Side-chain replacements in a minibinder against an LprI domain protein

The binder covers a largely helical surface that mixes charged, polar and nonpolar side chains. This surface belongs to the lysozyme inhibitor LprI N-terminal domain-containing protein from Asticcacaulis. All structures and binding effects here are computed predictions, and experiments might show something different.

Target sequence: MKTAATIALLTLGLSTPLMAAESTLKAREAEAIALHKKDQELAYRIEDDFKRGDKATACAGLKQSVEQRRWIATTVAGTQAELKSGKASAADIAAFPQIDENVEATALNLKHVEQDLASKCS

Starting binder, 68 residues: MSERMKELVKELIENSPEFRELAEKVAEEHPPESEDEAILYTFRYISSNLHEWLPKKQRKAVLEVKRE

Folding the sequences together gives this model.
Amino acid sequence: MKTAATIALLTLGLSTPLMAAESTLKAREAEAIALHKKDQELAYRIEDDFKRGDKATACAGLKQSVEQRRWIATTVAGTQAELKSGKASAADIAAFPQIDENVEATALNLKHVEQDLASKCS
Amino acid sequence: MSERMKELVKELIENSPEFRELAEKVAEEHPPESEDEAILYTFRYISSNLHEWLPKKQRKAVLEVKRE
């Protein structure tokens, strides 16, 4: 039976919290920026797919964009909450001078793609 | 696309070399089929970019259009 697999899972679980403790806000920002750029390119591909009549591919793309924009909006809102917690460093606060506007912009981006999915893919 | 979006994008391009260059870059990467499409693509890039700064006045105008 699979006794060795159980031991390996316990060992791996102990290393995860250490990796998450450093540069969390800046690391999340970098991930959000990278995913945002990926989503911008996806948006153009979705437009092209609709133009050539490939609705199935376009709508799969819209579903993917909803998931990507949801992750971005959640991440940016989480960064805002951490900056306003009273525990963020002065350097971190200074690094995100547009955080309030970015929370609103990302929430609106998510709302717009959800509306597109509902109207074009129902 | 709203007339406010068209007016905002045209105003930004007309009054700022930086936005003019941005609009050209966007059109080169994603060729529009019409002037309206070019305006839409430029607005999407401006309004969606988390890592780029807009001056505070321009951010407010973009957000107001985006809320519509």
């Amino acid at each position: 039976m699979k006794t060795a697999a159980t031991i390996a899972l316990l060992t791996l679980g102990l290393s995860t919290p250490l990796m998450a403790a450093e540069s969390t806000l800046k690391a999340r920002e970098a991930e959000a920026i990278a995913l945002h750029k990926k989503d911008q390119e996806l948006a153009y591909r979705i437009e092209d797919d609709f133009k050539r009549g490939d609705k199935a591919t376009a709508c799969a793309g819209l579903k993917q964009s909803v998931e990507q924009r949801r992750w971005i909006a959640t991440t940016v809102a989480g960064t805002q909450a951490e900056l306003k917690s009273g525990k963020a460093s002065a350097a971190d606060i200074a690094a995100f001078p547009q955080i309030d506007e970015n929370v609103e912009a990302t929430a609106l981006n998510l709302k717009h793609v959800e509306q597109d999915l509902a109207s074009k893919c129902s | 696309m709203s007339e406010r979006m068209k007016e905002l994008v045209k105003e930004l391009i007309e009054n700022s070399p930086e936005f003019r260059e941005l609009a050209e870059k966007v059109a080169e990467e994603h060729p529009p089929e019409s002037e309206d499409e070019a305006i839409l693509y430029t607005f999407r890039y401006i309004s969606s970019n988390l890592h780029e700064w807009l001056p505070k006045k321009q951010r407010k105008a973009v957000l107001e259009v985006k809320r519509e």

The first variant combines L to F at position 54 with L to F at position 63, and the predicted verdict is a greatly impaired binder. Binder L54, in a loop, has no steady target contact, while L63 in helix 4 rests against target E101, E104 and A105. The variant cannot be placed reliably. The larger rings may fit poorly, but either replacement could be responsible.

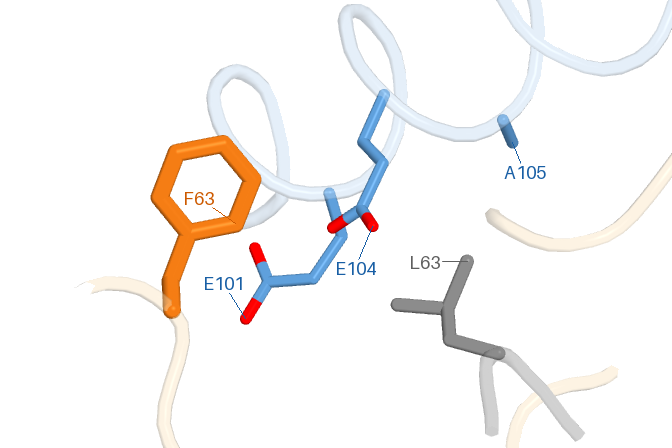
L to F at position 63, overlaid on the earlier pose, with the old side chain gray, the new one orange and target E101, E104 and A105 blue. Only one of the repeated predictions is pictured each time, with dashes for its possible hydrogen bonds; the text follows the consensus of the predictions, so the two can differ.

With E to Q at position 37 and N to Y at position 49, predicted affinity is greatly improved over the starting design. Position 37, in helix 3, gives up a salt bridge to target K51 and only grazes target E47. Binder loop residue N49 has no steady partner, whereas Y49 lies against target E29, A32, I33, H36, I72, V76, N102 and T106. Hydrogen bonds also appear from binder Y41 to target E47 and from the binder L50 backbone to target N102. The ring plausibly fills a partly nonpolar pocket, although the two replacements are not tested separately. Both are carried forward.

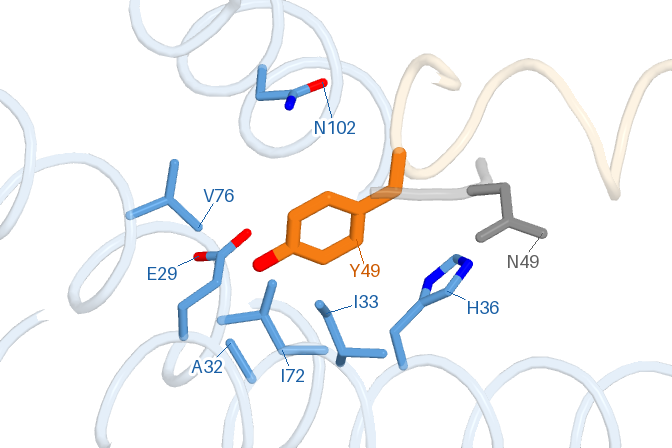
N to Y at position 49, with target E29, A32, I33, H36, I72, V76 and N102.

Once Y to R at position 49 is made, the modelled interaction is severely undermined. Of the tyrosine's partners, arginine keeps only target H36. A flexible, charged chain probably suits the nonpolar target residues I33, I72 and V76 poorly.

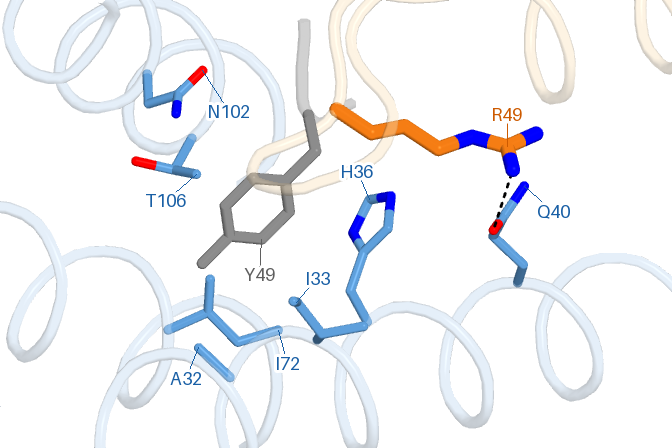
Y to R at position 49, with target A32, I33, H36 and I72.

As a result of Y to Q at position 49, predicted affinity decreases sharply. Glutamine loses the pocket contacts and merely brushes target K37, and the backbone hydrogen bond from binder L50 to target N102 disappears. A neutral polar chain seems no substitute for the ring either.

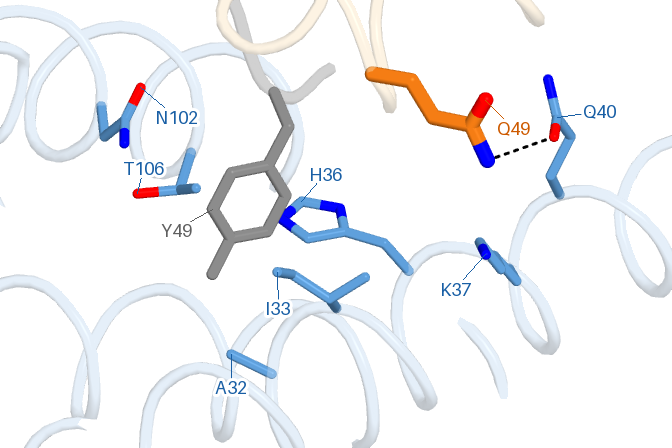
Y to Q at position 49, with target I33, H36, K37 and N102.

The binder is next modified by S to V at position 47, and its computed affinity falls steeply. Binder S47, in helix 3, lightly touches target A105 and N109. Valine makes no steady contact, and binder Y49 loses its packing against target A32 and I72. The branched side chain may shift the adjoining loop and partly unseat the tyrosine.

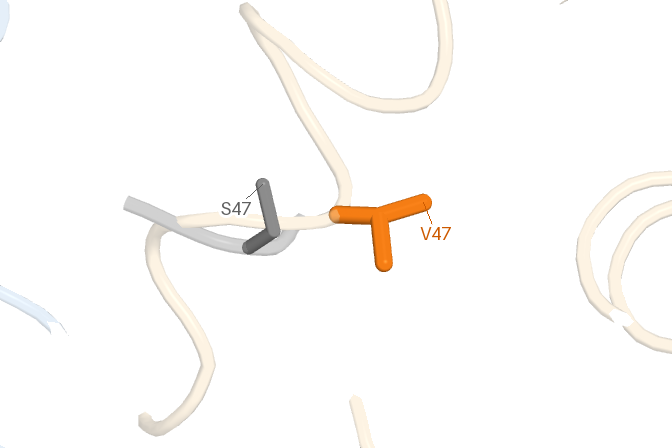
S to V at position 47, with no target residue near enough to draw.

Within binder helix 4, R to H at position 59 and K to E at position 66 together greatly decrease predicted affinity. Binder R59 hydrogen-bonds to target Q98 and forms a salt bridge with E101. Binder K66 lies along target A105 and L108 and hydrogen-bonds to N109 and, through its backbone, H112. The variant has no dependable pose. Losing positive charge beside this acidic target helix is a likely cost, though the share of each replacement is unknown.

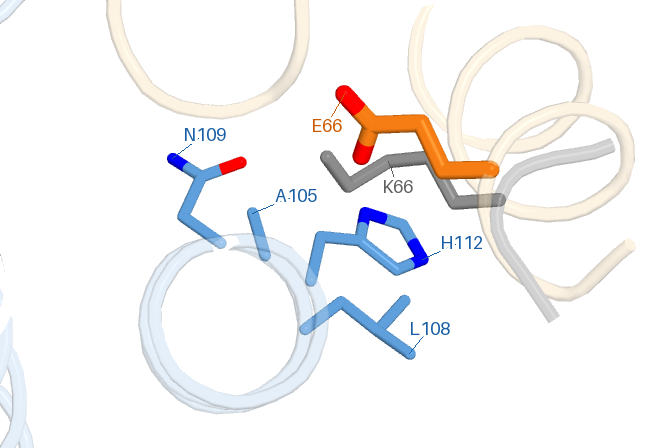
K to E at position 66, with target A105, L108, N109 and H112.

For E to D at position 33 with Y to I at position 41, the prediction is a much poorer binder. Binder loop residue E33 forms a salt bridge with target K51, while Y41 in helix 3 packs against target Y44 and hydrogen-bonds to target E47. No reliable complex emerges. Both new side chains are shorter, so either may fail to reach its partners.

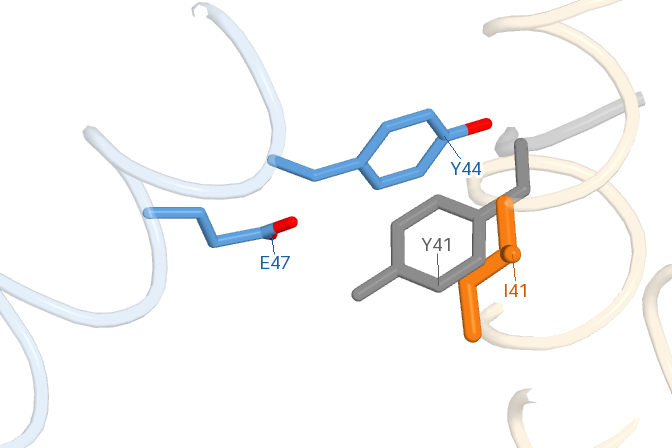
Y to I at position 41, overlaid on the earlier pose, with target Y44 and E47.

After Q to N at position 37, expected affinity is greatly diminished versus the best design so far. Binder Q37 only skims target E47, yet shortening it by one methylene leaves the binding position uncertain. The contacts do not explain this, although asparagine's lower helix propensity might.

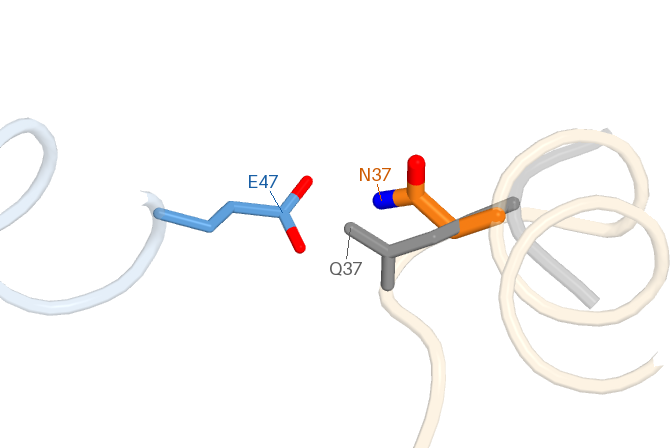
Q to N at position 37, overlaid on the earlier pose, with target E47.

Once H to E at position 30 and L to Y at position 50 are made, both in loops, the predicted interaction is much weaker. Binder E30 keeps the histidine's contact with target Y44 but brings a negative charge near target E47 and D48. Binder Y50 meets target I33, whereas leucine sits against target E101 and A105. The salt bridge to target K51 also goes, as do binder Y41's packing with target Y44 and its hydrogen bond. Charge repulsion, added bulk or both may displace the binder.

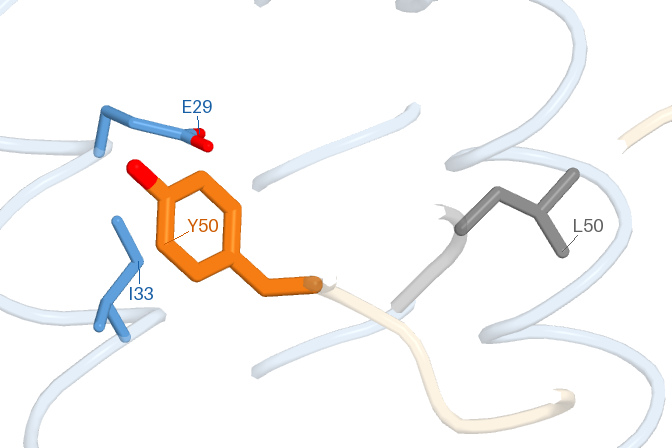
L to Y at position 50, with the old binder overlaid on the new pose beside target E29 and I33.

Following E to F at position 52, predicted affinity roughly holds. This loop position trades a glancing contact with target Q98 for packing against target P97. Binder S48 gains a hydrogen bond to target Q40, while binder K66 loses its bond to target H112 and binder Y41 its packing against target E47. The gains and losses may cancel, and the replacement is not kept.

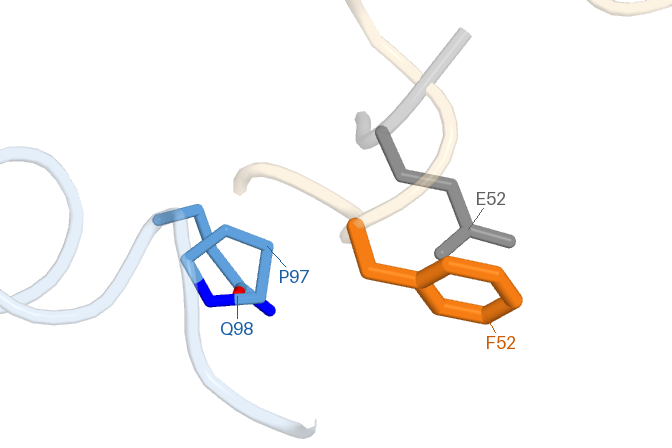
E to F at position 52, with target P97 and Q98.

When the binder is modified by Y to I at position 49, its modelled affinity drops a long way. Isoleucine makes only faint contact with target N102 and A105, and new contacts from binder R44 to target Q40 and Y44 do not make up the loss. Hydrophobicity alone appears insufficient without the tyrosine's reach and flat ring.

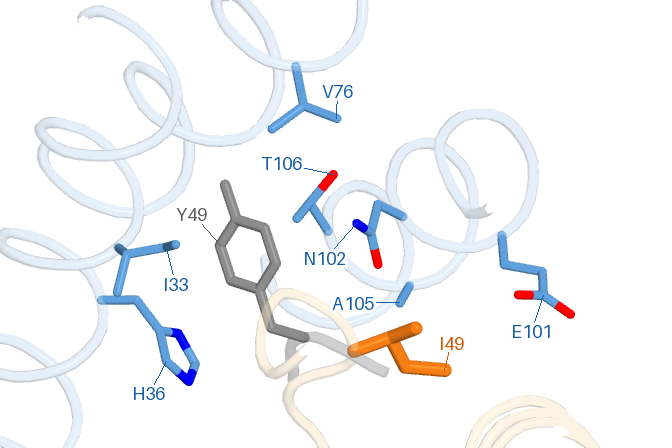
Y to I at position 49, with target I33, H36, V76, N102 and A105.

Within the binder's loops, H to W at position 30 and L to N at position 54 sharply decrease computed affinity. Binder H30 rests on target Y44, L54 has no lasting target contact, and the variant finds no trustworthy pose. Tryptophan may crowd the interface, or leucine may be needed for the binder's own fold.

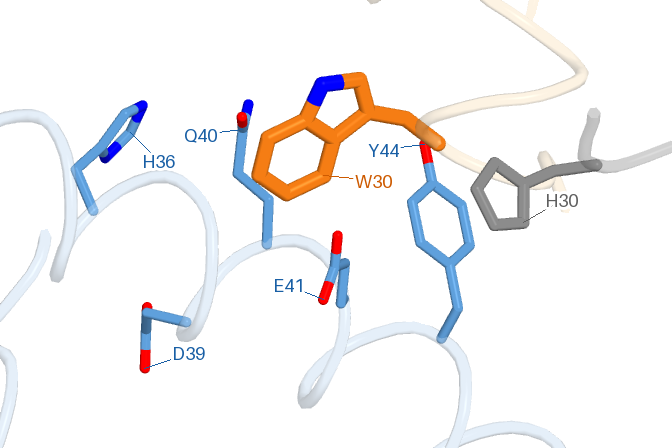
H to W at position 30, overlaid on the earlier pose, with target Q40, E41 and Y44.

For E to N at position 52, the predicted verdict is a greatly improved binder. Where glutamate hardly reaches target Q98, asparagine hydrogen-bonds to the backbone of target A95 and packs against P97. Binder Y45 gains packing and a backbone hydrogen bond with target H36, and the binder S48 backbone bonds to target R69, although contacts with target T106 and H112 are lost. Phenylalanine also removes the charge and reaches target P97 without a net benefit, so the small amide's hydrogen bond is the likelier explanation. This replacement is carried forward.

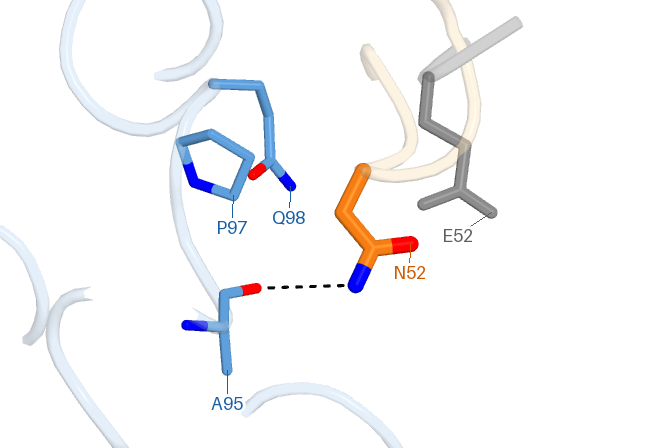
E to N at position 52, with target A95, P97 and Q98.

With Y to F at position 41, predicted affinity is diminished relative to the best design so far. The ring still rests on target Y44, but the hydrogen bond to target E47 is gone. Since only the hydroxyl is removed, that bond probably contributes.

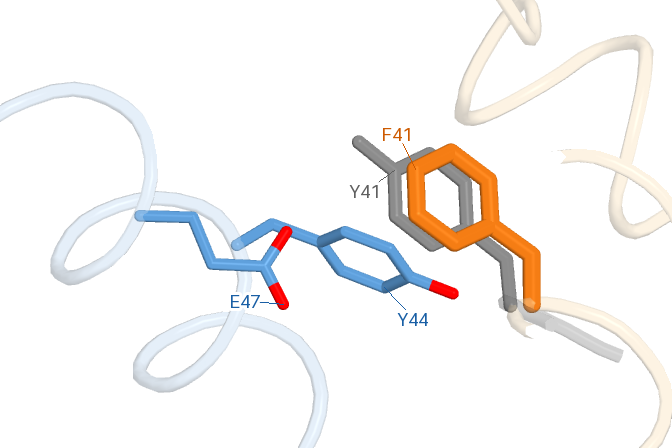
Y to F at position 41, with target Y44 and E47.

Once Y to R at position 45 is made in helix 3, the modelled interaction is essentially preserved. Arginine keeps the backbone hydrogen bond to target H36 and the packing against Q40, but no longer packs against H36 or K37. A close approach of like charges, binder E29 and target E41, also disappears and may offset that loss. The binder keeps Y45.

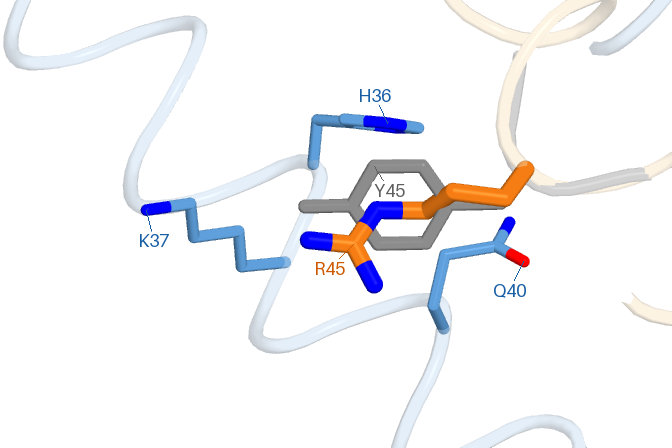
Y to R at position 45, with target H36, K37 and Q40.

As a result of Q to N at position 37 and R to E at position 59, expected affinity decreases greatly. Binder Q37 now just brushes target K51, while binder R59 bonds to the target P97 backbone, lies against Q98 and pairs with E101. The variant has no reliable placement. Glutamate could repel target E101, but N37 is already damaging alone in an earlier variant, so the cost of the charge reversal is unresolved.

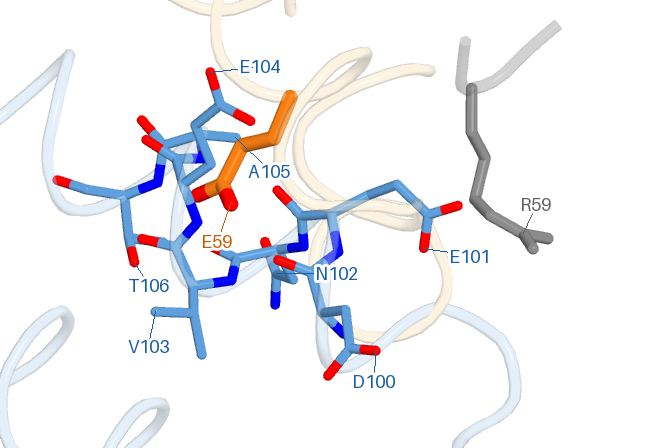
R to E at position 59, overlaid on the earlier pose, with target D100, E101 and E104.

The best design overall carries E to Q at position 37, N to Y at position 49 and E to N at position 52. It is predicted to bind far better than the start, with a confidently modelled interface.

Final binder: MSERMKELVKELIENSPEFRELAEKVAEEHPPESEDQAILYTFRYISSYLHNWLPKKQRKAVLEVKRE

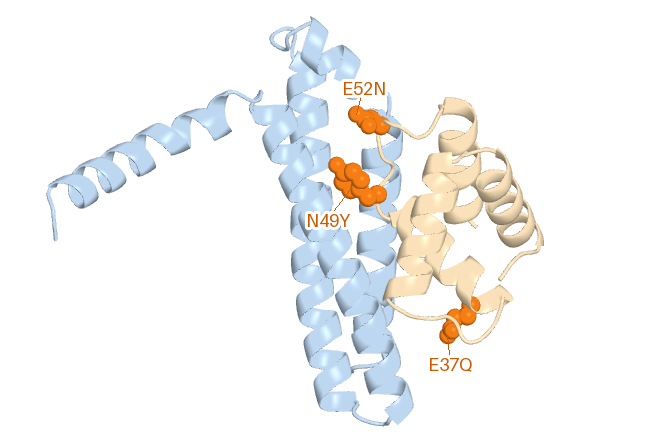
The final complex, with the target pale blue, the binder pale orange and the side chains that differ from the start as orange spheres.

The predictions favor a tyrosine at binder position 49, filling the pocket around target I33, H36, I72 and V76 and hydrogen-bonding to target E29. They also favor asparagine at 52 to reach the target A95 backbone, and tyrosine at 41 to offer target Y44 a ring and target E47 a hydroxyl. Position 45 accepts tyrosine or arginine. Keeping the binder's basic R59 and K66, aliphatic L50, L54 and L63, and H30 and E33 also looks preferable, though this evidence comes only from paired replacements. The predictions disfavor arginine, glutamine or isoleucine at 49, and possibly new acidic groups beside the target's own. They also disfavor valine at 47 and asparagine at 37, even though both positions scarcely touch the target.